Student: The target is the transcriptional regulatory protein Ros, a bacterial zinc-finger protein. Its sequence is: MEDKPELLEMTADIVSAYVGNNTVSAETLPSLIASIHAALSGVSNGPVEAEPEPKEPAVPIRKSIAPDFLICLEDGRKFKSLKRHLRTKYDMSPEEYRAKWGLPKDYPMVAPNYAKARSELAKSMGLGQGGRKPARAPRAKK

The starting design is an 80-residue minibinder: SAMEIVKKYFREIYAMYNAGGASYEEVIRNFEDLARELRRMGYYDVADEVYEILREIRKRGYINREDTMDYMWDILDFAQ

Structure prediction before any mutation:
């Protein structure tokens, strides 16, 4: 981009005033200068760091949860589980996704029927079971 | 069934982590063995899903317990 002498002078003036009232190490001075120059350039050249364009969800949030699938608010695609999709395509954690769309902390990352099946499979495989009820009265009861 | 094969590997991987953790190479080998067994038994769609997961893991170059178990749950969902 074309260099503007007045931009450099304005940058120098601002930096000079700042260091005149604040202690700045020689190590941080180059980054301070670059930051001020970039900020001034952005004003002069128009918007450069636009806020992310407003995002409207791909579907109404209340329709994004179905018994057998979730609909990703980023792209409208259906998934049994969202976590992998968000990570691989958007580099986004479940927490970031919930925050972005204003979702409650308990908004599911797994469709309800799959979450239920996972819970039942975990029990059948003996995973994470502590504090167990006895081996079930089945022997005494049968 | 594809579900029973996936459950077998789920339990093996889960036990491996409980026994003191698993190296990246051990995790990769288990996913490869899972995919190979699924393909040998004719469950090509599920095997292909496992190969895609292997590509994702290799691209990252590392994996931890949480991510490993998340992948295993996704495979179970797919195999259901």

What is the site like?

Tutor: It is mostly helical, with a basic patch around K83, R84 and R87, and a stretch where Y114 and R118 lead into the nonpolar L121, M125 and L127. Binder helix 1 meets the nonpolar end, helix 3 faces R84, and helix 4 spans both regions. Residues we discuss from K80 upward are the target's; lower numbers are the binder's. All structures, gains, losses and ties here are computed estimates, not measurements.

Student: Binder I53 rests against target R84, and E66 forms a salt bridge with K83. Say we engineer in I53V and E66D. Is the prediction a gain, a loss, or no real change in binding?

Tutor: No real change, so the starting design remains the running best. The shorter V53 only grazes R84, and D66 has no steady partner. Binder D70 still pairs with K83, which may cushion the lost bridge.

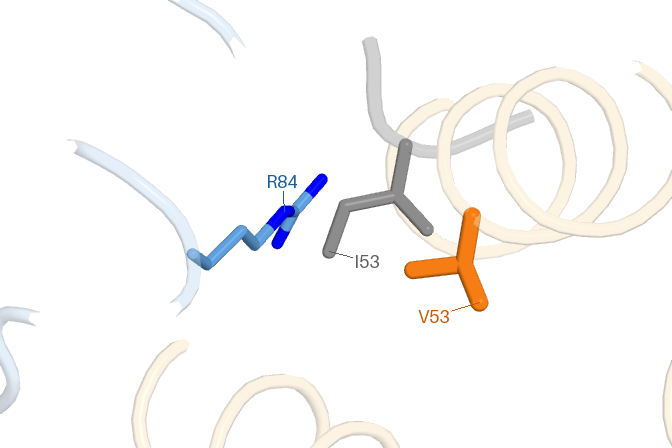
I53V beside target R84, with the old side chain gray, the new one orange and the target blue. Only one of the repeated predictions is pictured each time, with dashes for its possible hydrogen bonds; only those that persist from model to model count as bonds in the text.

Student: K7 lies against target M125. Assuming the K7W variant were built, would it be expected to beat the running best?

Tutor: Probably not; it would fall short. W7 reaches both L121 and M125, but the pose shifts, and R118 loses its bridges to D74 and D77 while gaining one to D70. Accommodating the bulky ring may disturb helix 4.

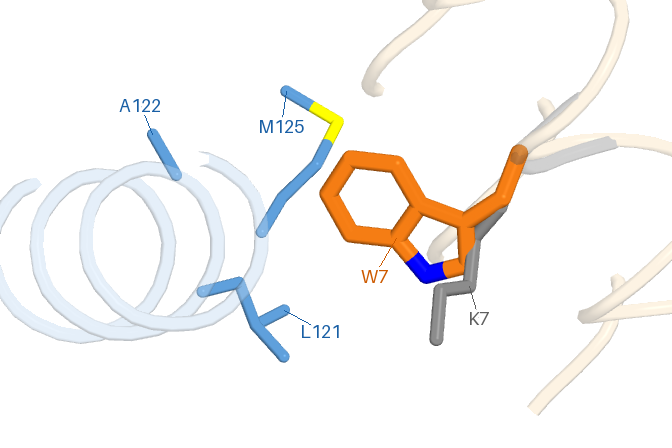
K7W near target L121, A122 and M125, with the old binder laid onto the new pose.

Student: Besides K7 on M125, there is Y71, which leans on R84 and hydrogen-bonds to R87. Is predicted binding worse or better with K7E and Y71E?

Tutor: Neither; about unchanged. E7 touches L121 and hydrogen-bonds to S124, while E71 hardly meets R84. New contacts, including a bridge from D74 to R84, may offset the missing ring.

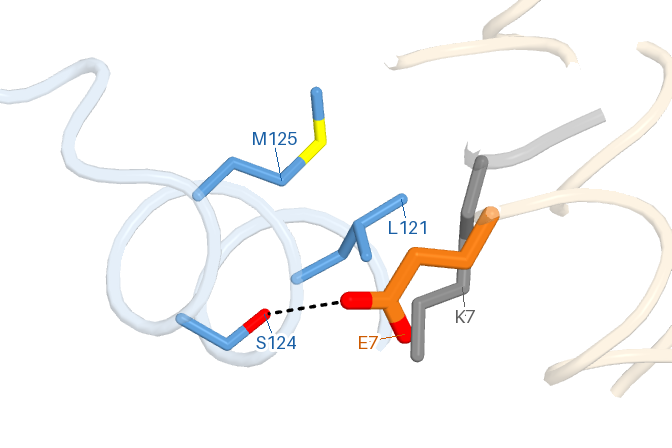
K7E with target L121, S124 and M125.

Student: Say we put I53Q alone into the binder, replacing the isoleucine against R84. Gain, loss, or no real change?

Tutor: No real change is predicted. Q53 only brushes R84, while Y71 settles against R87. The isoleucine's contact seems dispensable here.

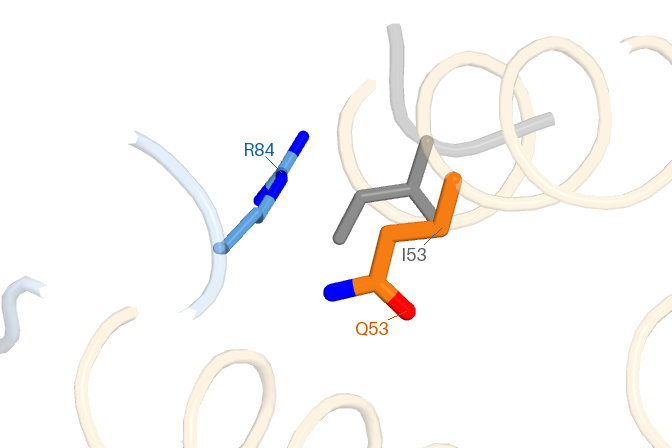
I53Q beside target R84.

Student: F10 sits against M125 and L127. D77 bridges to R118, touches Y114 and has a backbone hydrogen bond with K80. Would a variant with F10I and D77I beat the running best?

Tutor: Probably not; it is predicted to fall short. I10 keeps M125 but loses L127, and I77 lies against Y114 and L121 without the aspartate's polar contacts. Either substitution could be responsible.

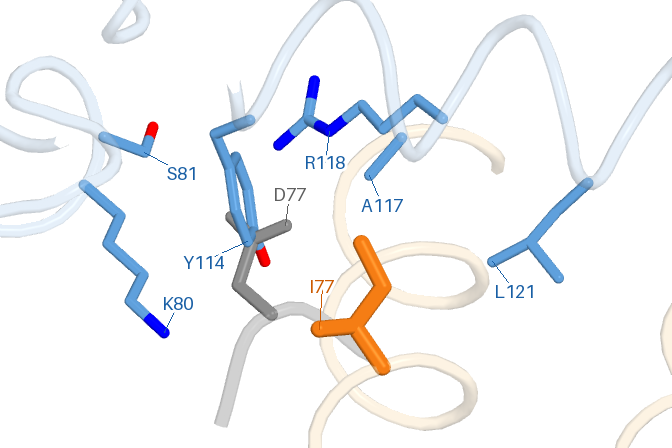
D77I among target K80, S81, Y114, A117, R118 and L121.

Student: Back to I53 and its contact with R84. Is modelled binding worse or better with I53L?

Tutor: Worse. Leucine still rests on R84, so the contacts don't explain why it fares below valine or glutamine.

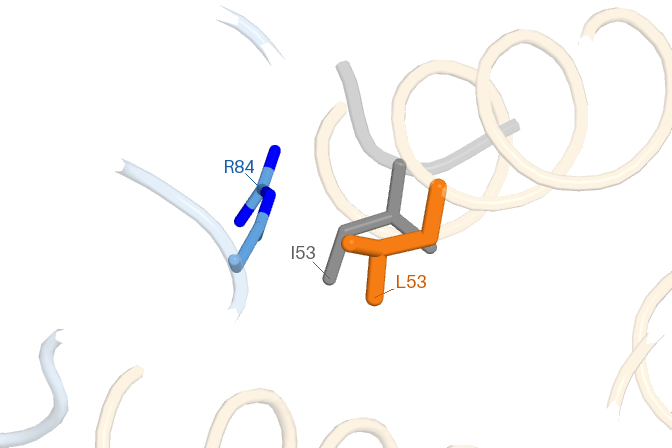
I53L beside target R84.

Student: E49 bridges to R84, as D77 does to R118. Say we introduce E49F and D77L. Gain, loss, or no real change?

Tutor: A large predicted loss. F49 lies against R84, and L77 against K80 and Y114, but both bridges are gone and I53 leaves R84. Removing two acids from such a basic site is a plausible cause, though their shares can't be separated.

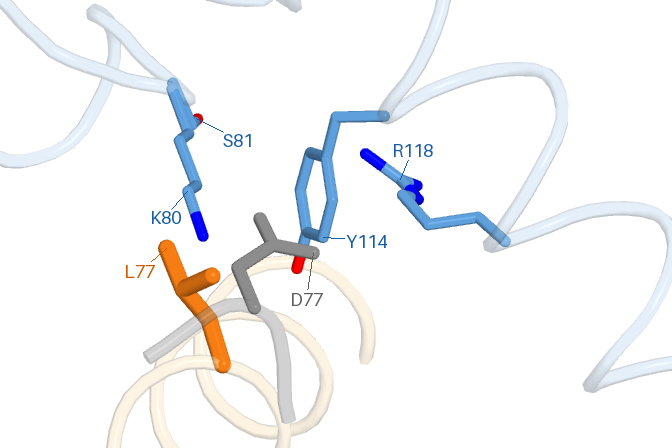
D77L with target K80, S81, Y114 and R118.

Student: R11 touches M125, and D70 lies along K83 and pairs with its charge. If built, would the variant with R11L and D70N beat the running best?

Tutor: Probably not; it is predicted to fall far short. The binder can't be placed reliably, so there are no new contacts to read. Neutralizing D70 may matter, but so may losing the long arginine.

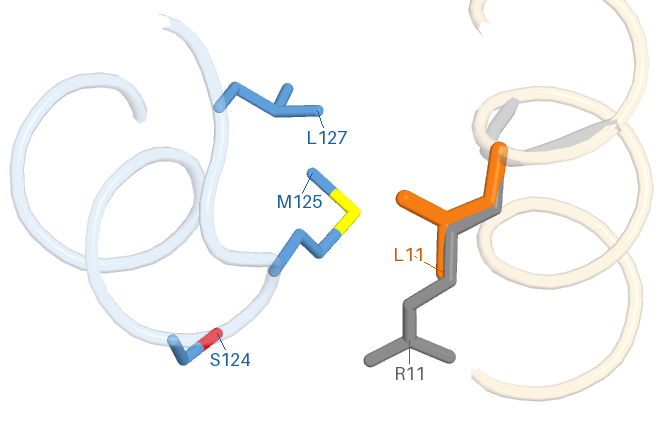
R11L near target S124, M125 and L127, with the variant laid onto the earlier design's pose.

Student: Y14 touches L127 and hydrogen-bonds to the G128 backbone, while E56 bridges to R84 and touches T88. Is computed binding worse or better with Y14L and E56T?

Tutor: Far worse, and no trustworthy arrangement emerges. Leucine lacks the hydroxyl, and threonine lacks the charge and reach, so both ends of the interface may be loosened.

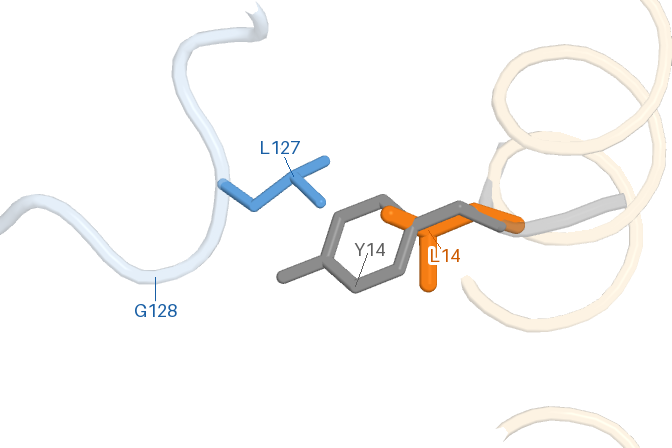
Y14L near target L127 and G128, with the variant laid onto the earlier design's pose.

Student: F78 only skims target K80. Say we make F78S. Gain, loss, or no real change?

Tutor: No real change in predicted binding. S78 has no lasting contact. D74 and D77 lose their bridges to R118, and D74 pairs with R84 instead. The ring apparently adds little to the interface.

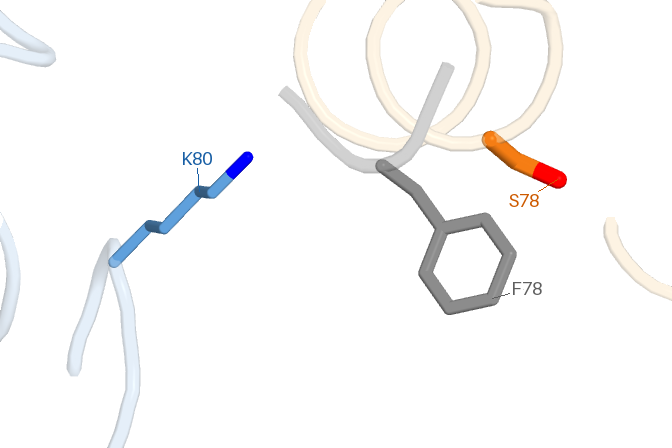
F78S beside target K80.

Student: E56G alone removes the side chain that meets R84 and T88. Would that variant beat the running best?

Tutor: Probably not; the prediction is far poorer, and the binder's placement is uncertain. This isolates position 56 as important. Glycine gives up the salt bridge and may also destabilize helix 3.

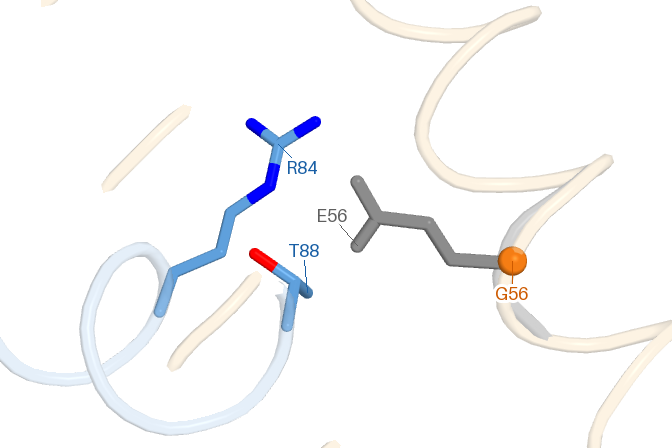
E56G near target R84 and T88, with the variant laid onto the earlier design's pose.

Student: E49 also bridges to R84. Is predicted binding worse or better with E49D?

Tutor: Worse. D49 finds no steady partner, the pose shifts, I53 leaves R84, and D74 loses R118. Aspartate has the same charge but is one carbon shorter, so reach probably matters.

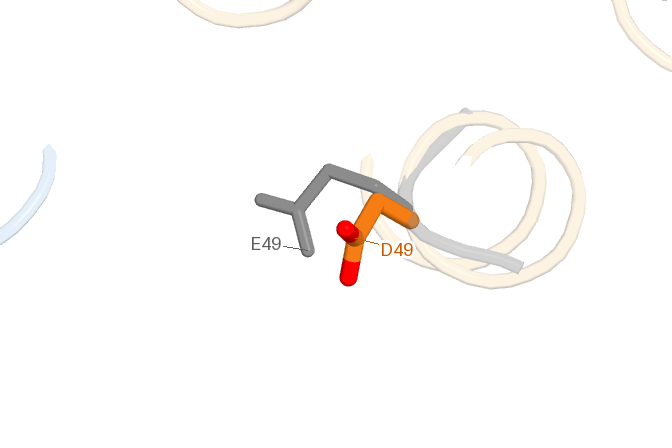
E49D with the old binder laid onto the new pose and no target residue close enough to draw.

Student: W73 lies across R118, L121 and A122, and D77 meets K80, Y114 and R118. Say we engineer in W73Y and D77F. Gain, loss, or no real change?

Tutor: A predicted gain, and this becomes the running best. In a shifted pose, Y73 keeps only R118, while F77 nestles against Y114, A117, R118 and L121. D70 switches its bridge from K83 to R118, and D74 adds a bridge to R84 and a hydrogen bond to Y114. The new ring may fill this surface while neighboring acids satisfy the charges. Isoleucine and leucine at 77 appear in losing variants, but every substitution there comes paired with another, so F77 can't take sole credit.

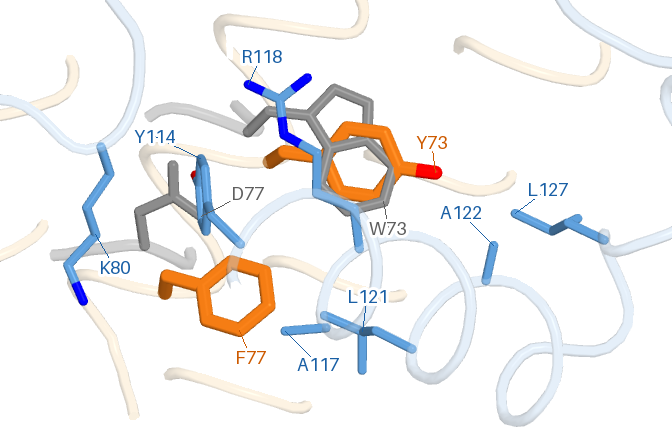
D77F and W73Y among target K80, Y114, A117, R118, L121, A122 and L127.

Student: In this new running best, F10 covers M125 and L127, and Y73 lies along R118. Assuming a variant with F10Y and Y73N were built, would it be expected to bind better?

Tutor: Probably not; it would fall far short, with no dependable pose. A hydroxyl at 10 may sit badly against the nonpolar patch, and asparagine at 73 has no ring to lay along the arginine. Either or both could be to blame.

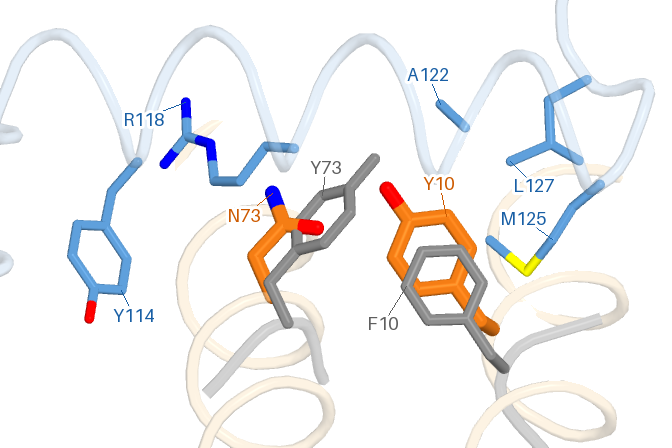
F10Y and Y73N near target Y114, R118, A122, M125 and L127.

Student: Y14 rests on target L127. Is predicted binding worse or better with Y14K?

Tutor: Worse. K14 makes no stable contact, and D74 loses its bridge to R118. A flexible, charged side chain is probably a poor partner for the target's leucine.

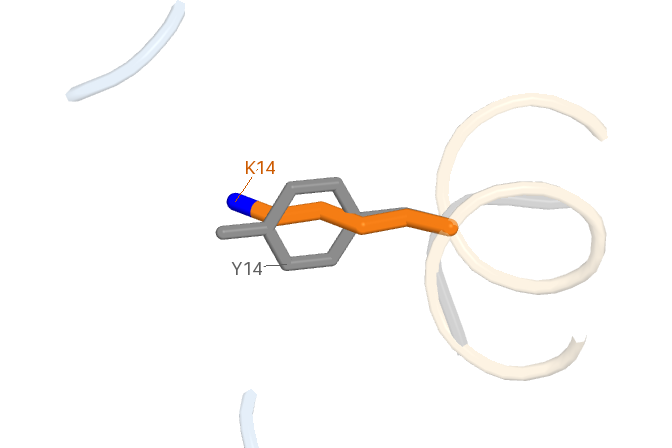
Y14K with the old binder laid onto the new pose and no target residue near enough to draw.

Student: L76, on helix 4, touches target L121. Say we engineer in L76F. Gain, loss, or no real change?

Tutor: A predicted gain, so L76F joins W73Y and D77F in the running best. F76 stays against L121, and Y73 now reaches that leucine too. Y14 regains its hydrogen bond to the G128 backbone, and D74 adds a backbone hydrogen bond with Y114. The larger, flat side chain may cover L121 more fully and help seat the neighboring residues.

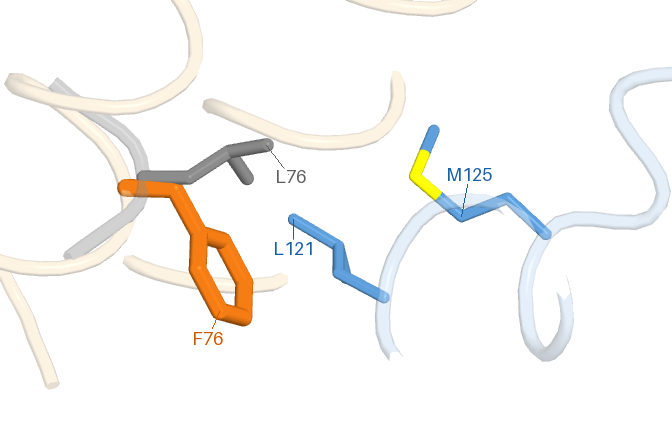
L76F beside target L121 and M125.

Student: Y71 leans on R84 and hydrogen-bonds to R87, while D74 bridges to R84 and R118 and hydrogen-bonds to Y114. If built, would the variant with Y71Q and D74F beat the running best?

Tutor: Probably not; it is predicted to be far weaker. Q71 holds no target residue, F74 only grazes R84 and Y114, and I53 comes away from R84. Losing the acid between two arginines is a likely cause, especially as the earlier variant with Y71E ties without the ring, but neither substitution appears alone.

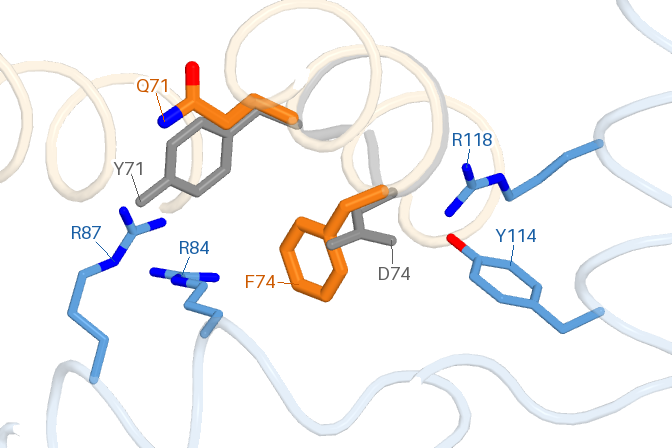
D74F and Y71Q near target R84, R87, Y114 and R118.

Student: With Y71 meeting R84 and R87, and F76 against L121, is modelled binding worse or better with Y71R and F76V?

Tutor: Far worse. R71 lies against R84, bringing like charges together, and V76 still touches L121. The pose shifts, E49 loses its bridge to R84, I53 leaves that arginine, and E56 leaves T88. Repulsion probably unsettles the contacts around R84, and the smaller valine may add to the cost.

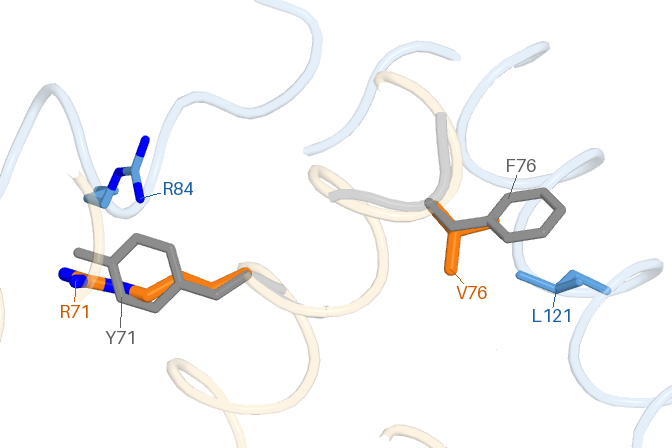
Y71R and F76V near target R84 and L121, with the old binder laid onto the new pose.

Student: Which design is best overall?

Tutor: The one carrying W73Y, L76F and D77F. It is predicted to bind far better than the start, and its interface is modelled with confidence. Its sequence is: SAMEIVKKYFREIYAMYNAGGASYEEVIRNFEDLARELRRMGYYDVADEVYEILREIRKRGYINREDTMDYMYDIFFFAQ

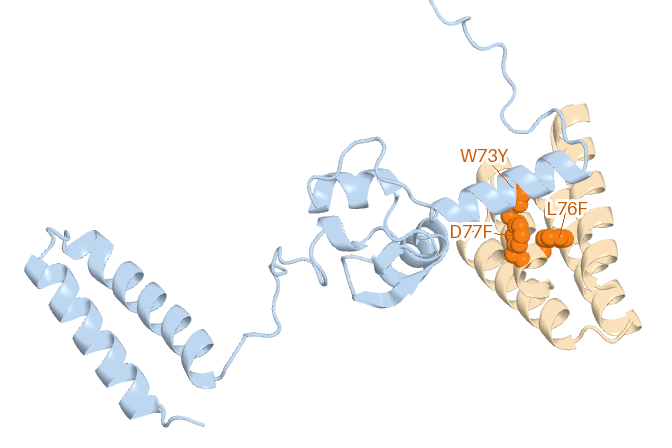
The whole final complex, with the target pale blue, the binder pale orange and the side chains that differ from the start as orange spheres.

Student: So what does this target want from a binder?

Tutor: The predictions favor acids facing its basic residues. Glutamates at 49 and 56 reach R84, D74 links R84, R118 and Y114, and D70 pairs with R118, while E66 and D67 meet K83. They also favor aromatic rings along the nonpolar stretch, with Y73, F76 and F77 gathered around L121, F10 on M125 and L127, and Y14 on L127 with a hydrogen bond to the G128 backbone. Single substitutions support the choices at 14, 49, 56 and 76; the evidence for the others is less direct.

Position 78 tolerates serine, and 53 tolerates valine or glutamine, though not leucine. The predictions argue against shortening or removing the acids around R84, placing a positive charge at 14 or 71, or adding rings indiscriminately, since tryptophan at 7 and phenylalanine at 49 or 74 all appear in losing variants.